Interviewer: Which surface of the target does this nanobody cover?

Designer: A long loop and the neighboring helical surface of a DUF6966 domain-containing protein from Alteromonadales. Every structure and outcome here is computed; nothing comes from measurement.

Interviewer: The target sequence is: MFDDMLSEMIELLKKSGNEHWTNWFQIAYDFNQSGKASESYRKVLGAYGGMGSFNDVFWNLPETEFARLEYLKGEIWNYAKANV

The starting nanobody is: QVQLQESGGGLVQAGGSLRLSCAASGQTLSTYTVGWFRQAPGKEREFVALIRWDGDTTYYADSVQGRFTISRDNAETTVYLQMNSLKPEDTAVYYCAARERGSYFRGTSKIYWGQGTQVTVSS

Predicted complex (target, then binder):
């Protein structure tokens, strides 16, 4: 489920200490939980481009959690892109 | 595909310094964010530092903040990790990694890993 993937990725972002992206995806999650699915998808996709992109960083996490965050990152994009 | 080679590892006394190099063969790293990771015996590989493709943005793990500095040469083919005030807990195999800057047209980019260089800090 999209909201489950968002929730898990937010927890990994919190653990990594990345407040910027944690707050970004929390907003997307809140949109989803408020029935604003399109706003949620657009907020998500906004992270993957532009300056300071979500897609061009490395995570301060142990390797297993790093790999999990990278998997969720790809799947969340796939879902948002397909439904926006 | 990006091929990365680390160098500069070795044995050093606590309090000493080393500079690691990460060189890309046959191309620049100008569109890549480059990071350093390390794996101590019996532990998972962990993040150390990164320098973004713009050359200005850096991040460091708390354990190395203020002691390590990541930088890039003017030709943008080599990324350095200057390691000062080394401690025995810095002992690890150090890996460099590179990933291409992001875009709206993909959800992730491949991470290219070097083969690693051993750093041993004796007490």
């Amino acid at each position: 489920m999209f909201d489950d993937m968002l929730s898990e990725m937010i927890e990994l972002l919190k653990k990594s200490g990345n407040e910027h992206w944690t707050n970004w995806f929390q907003i997307a999650y809140d949109f989803n939980q408020s029935g604003k699915a399109s706003e949620s998808y657009r907020k998500v996709l906004g992270a993957y481009g532009g300056m300071g992109s979500f897609n061009d960083v490395f995570w301060n996490l142990p390797e297993t959690e790093f790999a999990r965050l990278e998997y969720l990152k790809g799947e969340i994009w796939n879902y948002a892109k397909a439904n926006v | 595909q990006v091929q990365l080679q680390e160098s500069g590892g070795g044995l050093v006394q606590a309090g000493g310094s080393l500079r690691l190099s990460c060189a890309a063969s046959g191309q620049t790293l100008s569109t890549y964010t480059v990071g350093w990771f390390r794996q101590a015996p019996g532990k998972e590989r962990e993040f150390v530092a990164l320098i973004r493709w713009d050359g200005d943005t850096t991040y460091y793990a708390d354990s190395v903040q203020g002691r390590f500095t990541i930088s890039r040469d003017n030709a943008e083919t080599t990324v350095y990790l200057q390691m000062n005030s080394l401690k025995p807990e810095d002992t690890a195999v150090y890996y460099c990694a590179a990933r291409e800057r992001g875009s709206y047209f993909r959800g992730t980019s491949k991470i290219y890993w070097g083969q690693g260089t051993q750093v041993t800090v004796s007490s």

Numbering runs sequentially along each chain, without an antibody scheme. How do the two meet?

Designer: Binder residues including F37, F47, L50 and I111 surround target F58. Framework E44 and R45 hold the target around E63, while CDR3 reaches its loop and E70. Each design mutates the parent, meaning the best binder so far.

Interviewer: V34 in CDR1 only grazes target F58. Would V34P be a step backward?

Designer: Yes, predicted binding worsens. Proline still grazes F58, but binder T33 loses its packing against target D56, and binder W53 its hydrogen bond there. Proline's constrained backbone may shift these neighbors.

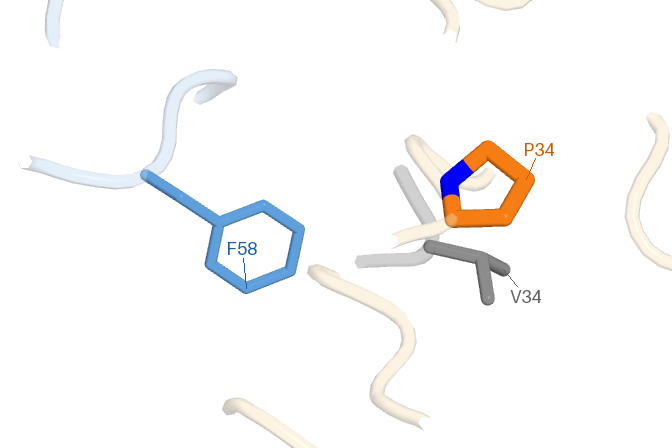
V34P beside target F58, with the old side chain gray, the new one orange and the target blue. Here and below, any dashes link polar atoms that lie close in one sampled model; the text follows the consensus of the predictions, so the two can differ.

Interviewer: In CDR2, L50 rests against target F58, and W53 contacts and hydrogen-bonds to target D56. Which direction does binding move with L50F/W53Q?

Designer: Upward, in the prediction, so this becomes the parent. F50 reaches target V57 as well as F58, while Q53 only brushes target M51 and D56. Broader hydrophobic contact may outweigh the lost bond, though neither mutation is isolated.

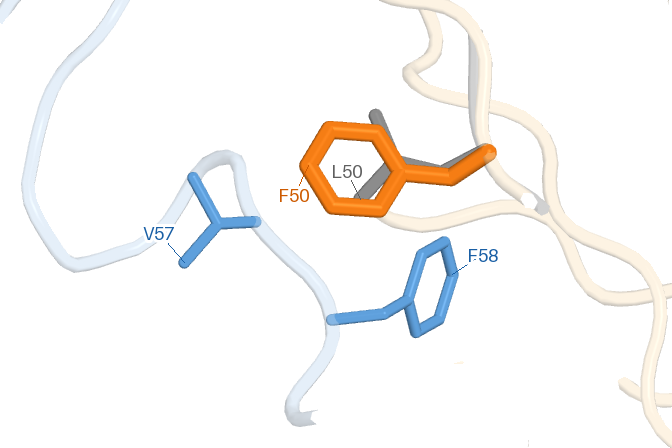
L50F with target V57 and F58.

Interviewer: In CDR3, R106's backbone hydrogen-bonds to target N55, and G107 skims target Y48, N55, K73, G74 and W77. What's the verdict on R106Y/G107R?

Designer: Unfavorable: weaker predicted binding. Y106 keeps the backbone bond, and R107 lies against target G74 and W77, forming a salt bridge with E75. Those gains don't explain the decline; perhaps the loop needs glycine's flexibility.

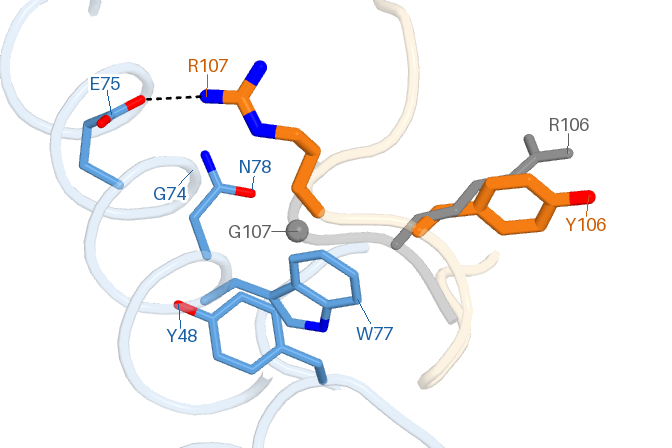
R106Y/G107R with target Y48, G74, E75, W77 and N78.

Interviewer: F50 covers target V57 and F58. Would F50M be preferred over the parent?

Designer: No, neither is predicted to bind better, so F50 stays. Methionine covers the same pair, and binder Y104 gains contact with target G46. A hydrophobic side chain with enough reach seems sufficient, aromatic or not.

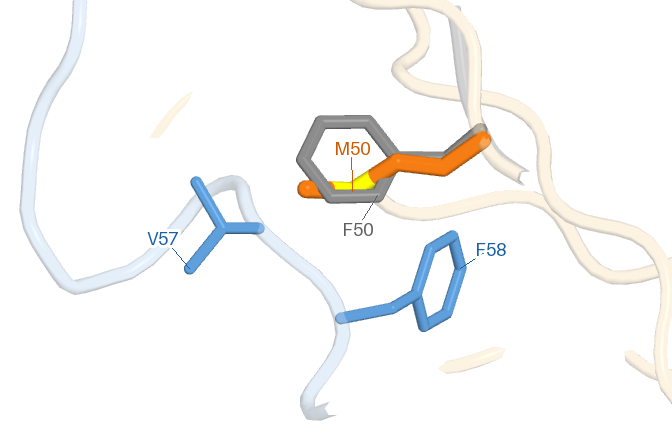
F50M with target V57 and F58.

Interviewer: A97 sits against target F58. R99 contacts target D56 and F58, bonds to the N55 and V57 backbones, and pairs with E70, close to the like-charged K73. Is the binder worse after A97G/R99T?

Designer: Yes, it is predicted to bind far worse. No reliable bound arrangement emerges. Shortening both side chains plausibly strips away packing and polar anchoring, but their shares can't be separated.

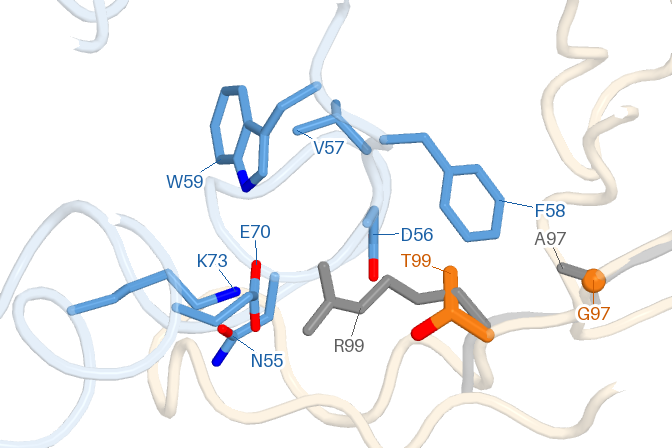
A97G/R99T laid onto the parent's pose, with target N55 through W59, E70 and K73.

Interviewer: G35 lightly meets target F58, and R101 brushes target M51 and D56. Would G35E/R101Q be a step backward?

Designer: Yes, a large one in predicted binding. The nanobody can't be placed with confidence. Glutamate might force bulk and charge into the hydrophobic space around F58, although R101Q could contribute too.

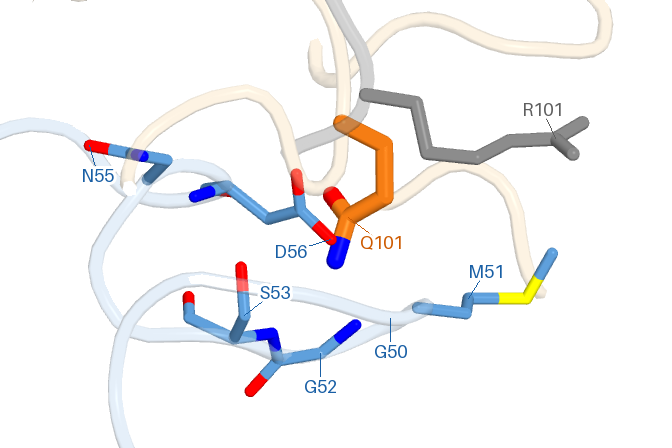
R101Q laid onto the parent's pose, with target loop residues including M51 and D56.

Interviewer: F50 contacts target V57 and F58, and R106 has its backbone bond to target N55. Which way does binding move with F50L/R106S?

Designer: Downward, as modelled. S106 keeps that bond, but L50 no longer reaches V57. Binder Q53 gains a bond to target D56, while binder T33 loses packing there and Y104 loses a bond to target W77. Leucine's shorter reach is a plausible contributor.

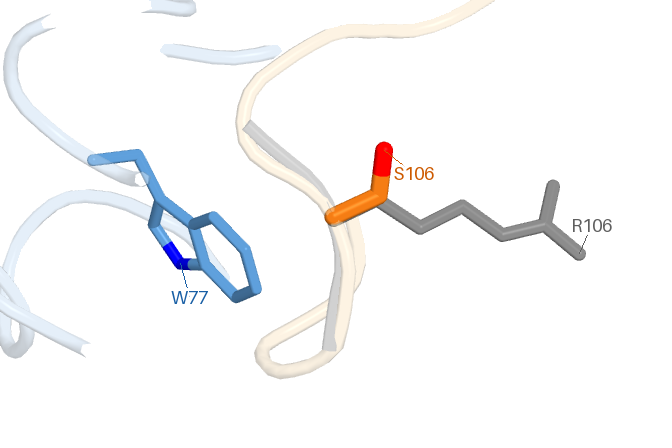
R106S with target W77.

Interviewer: G107 skims the target around G74 and W77. What's the verdict on G107D?

Designer: Unfavorable: binding is predicted to weaken. Aspartate rests against W77, but binder R99, S103 and Y104 lose hydrogen bonds to target N55, Y48 and W77, respectively. Designs with either charge here fare worse, suggesting that adding a side chain disturbs the loop.

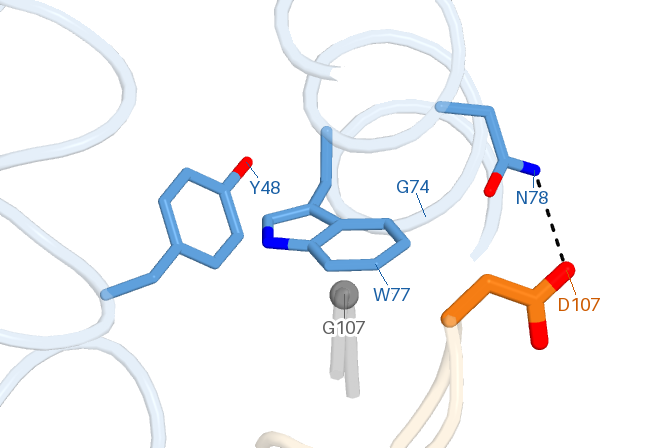
G107D with target Y48, G74, W77 and N78.

Interviewer: Q53 hardly reaches target M51 and D56, and G102's backbone bonds to that same D56. Would Q53W/G102D be preferred over the parent?

Designer: Yes, it is predicted to bind better and becomes the parent. W53 regains its packing and hydrogen bond at target D56, which binder R52 now also contacts. D102 keeps the backbone bond and adds hydrogen bonds to target S53, N55 and the G49 backbone. These gains apparently outweigh bonds lost by binder S103, Y104 and S109, though neither mutation can claim sole credit.

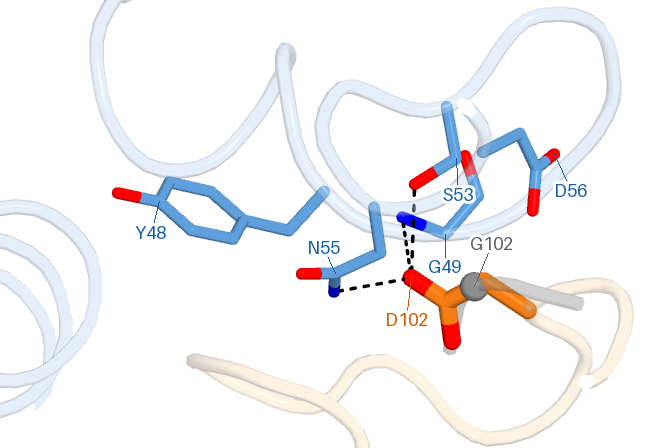
G102D with target Y48, G49, S53, N55 and D56.

Interviewer: A98 grazes target F58, and F105 leans on target G49. Is the binder worse after A98V/F105Y?

Designer: No, predicted binding is about the same, and the parent stays. V98 still only grazes F58. Y105 adds contact with target Y48, and binder G107's backbone bonds to target K73, but these additions seem to bring little net benefit.

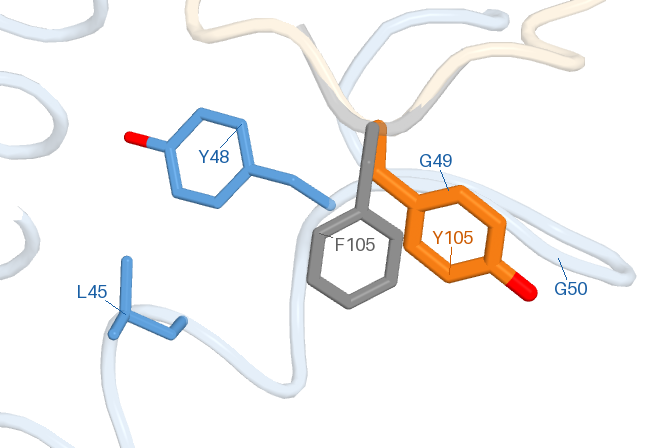
F105Y with target L45, Y48, G49 and G50.

Interviewer: R101 now makes only glancing contact with target D56. Would R101L be a step backward?

Designer: Yes, computed binding worsens. Leucine settles against target M51, but binder D102 loses its packing against target S53. The new hydrophobic contact may come at the expense of its neighbor's fit.

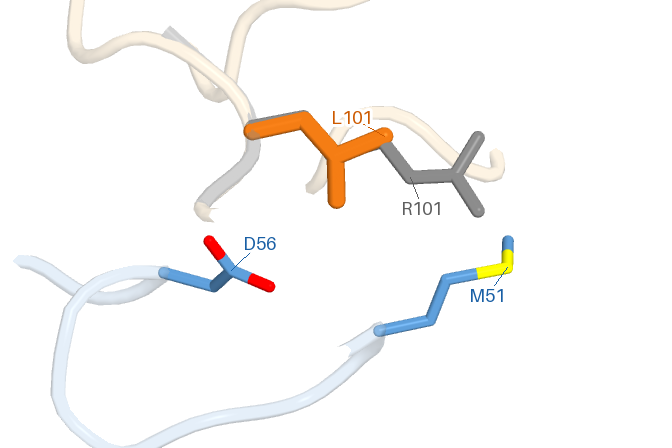
R101L with target M51 and D56.

Interviewer: R106 holds target N55 through its backbone. Which direction does binding move with R106Y alone?

Designer: Nowhere; the prediction stays flat, so R106 remains. The bond persists, and binder F105's backbone gains one to target W77. A backbone contact probably tolerates different side chains, which points toward G107R as the trouble in the earlier pair, albeit in another parent.

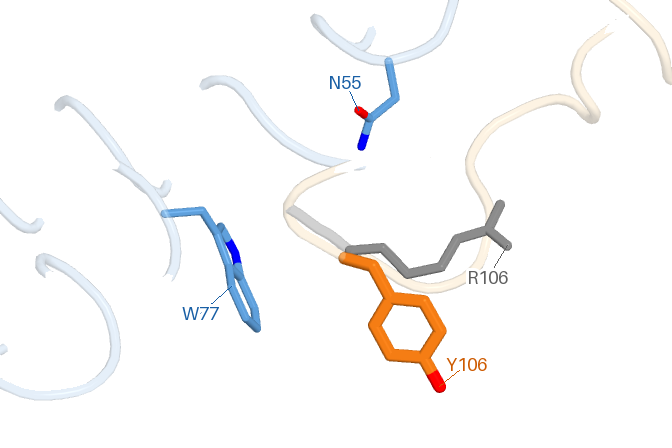
R106Y with target N55 and W77.

Interviewer: F50 spans target V57 and F58, while R99 engages target N55, V57, F58 and E70. What's the verdict on F50L/R99K?

Designer: Unfavorable: far weaker predicted binding. L50 loses V57, yet lysine keeps the bonds to the target backbone, the F58 contact and the salt bridge. The contacts don't explain so large a drop. Arginine's flat, branched tip may fit better, but both mutations could matter.

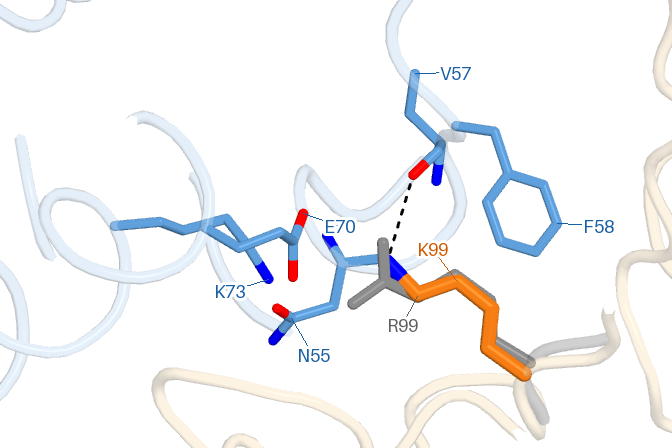
R99K with target N55, V57, F58, E70 and K73.

Interviewer: F105 lies against target G49. Would F105G be preferred over the parent?

Designer: Yes, it is expected to bind better and is carried forward. Glycine only skims target Y48, G49 and W77, while binder S103 gains a backbone-to-backbone bond with target G50. Removing the ring, which tyrosine retains, may let the two loops settle together.

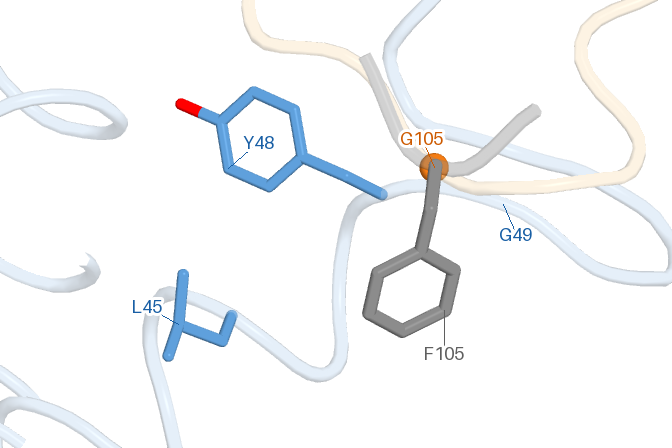
F105G with target L45, Y48 and G49.

Interviewer: The binder's own D56, in CDR2, has no lasting target contact, and R106 bonds to target N55. Is the binder worse after D56S/R106Y?

Designer: No, modelled binding is about the same, so the parent stays. S56 remains unengaged, while Y106 keeps its bond and meets target W77. Binder R52 trades packing for a salt bridge with target D56, and binder S103 loses its bond to target G50. These and other shifts seem to cancel.

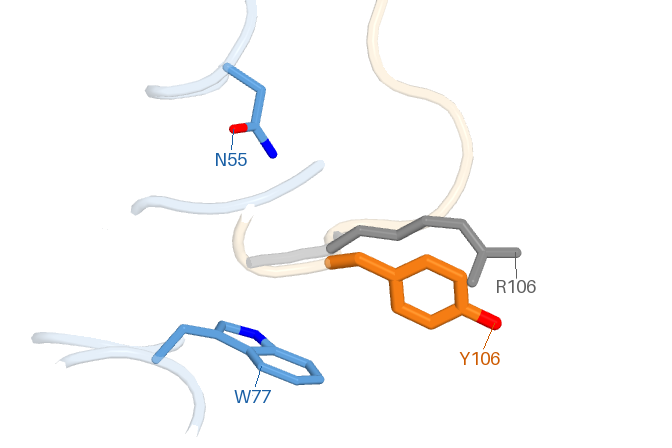
R106Y beside target N55 and W77.

Interviewer: R101 lightly brushes target M51 and D56. Would R101V be a step backward?

Designer: Yes, predicted binding worsens. Valine presses against target D56, but binder R52 loses contact there, and binder D102 loses its bond to target G49. As with leucine, a hydrophobic replacement seems to unsettle D102.

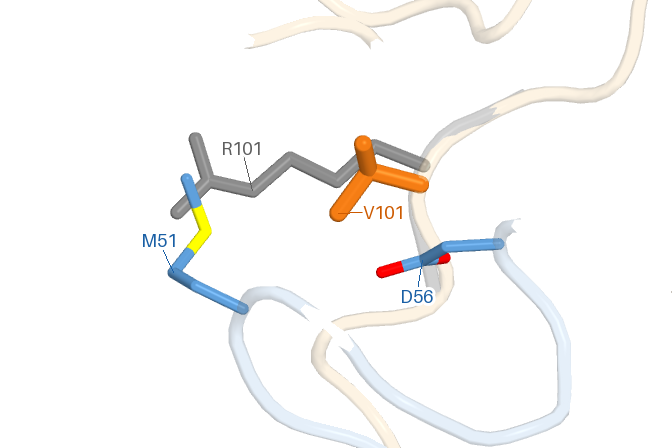
R101V with target M51 and D56.

Interviewer: Which design comes out best overall?

Designer: The one carrying L50F/G102D/F105G, with W53 restored. It is predicted to bind far better than the start, with a confidently modelled interface.

Its sequence is: QVQLQESGGGLVQAGGSLRLSCAASGQTLSTYTVGWFRQAPGKEREFVAFIRWDGDTTYYADSVQGRFTISRDNAETTVYLQMNSLKPEDTAVYYCAARERDSYGRGTSKIYWGQGTQVTVSS

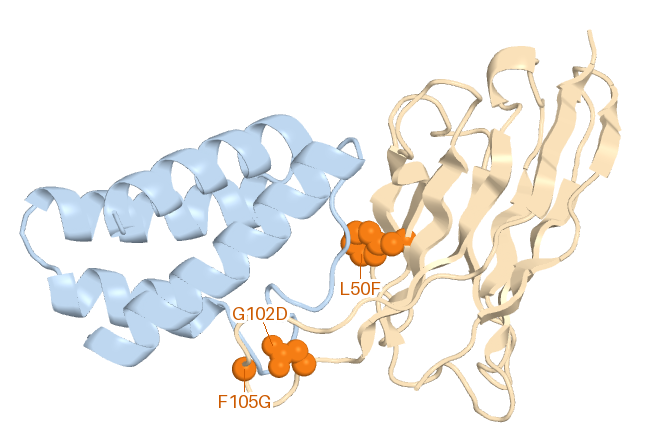
The final complex, with the target pale blue, the binder pale orange and side chains differing from the start as orange spheres.

Interviewer: So what does this target want from a binder?

Designer: The predictions favor a hydrophobic enclosure for target F58, built from binder F37, F47, A97 and I111, with phenylalanine or methionine at 50 reaching target V57. They also favor polar anchors: binder R99 linking the target's loop backbone to E70, and binder W53 and D102 together hydrogen-bonding to that loop. Binder E44 and R45 hold the target around E63, though no mutation tests them.

Within CDR3, the predictions favor glycine at 105 and 107 and tolerate arginine or tyrosine at 106. They argue against proline at 34, leucine or valine at 101, charged side chains at 107, and especially the pairs A97G/R99T, G35E/R101Q and F50L/R99K. A new contact should always be weighed against what its neighbors lose.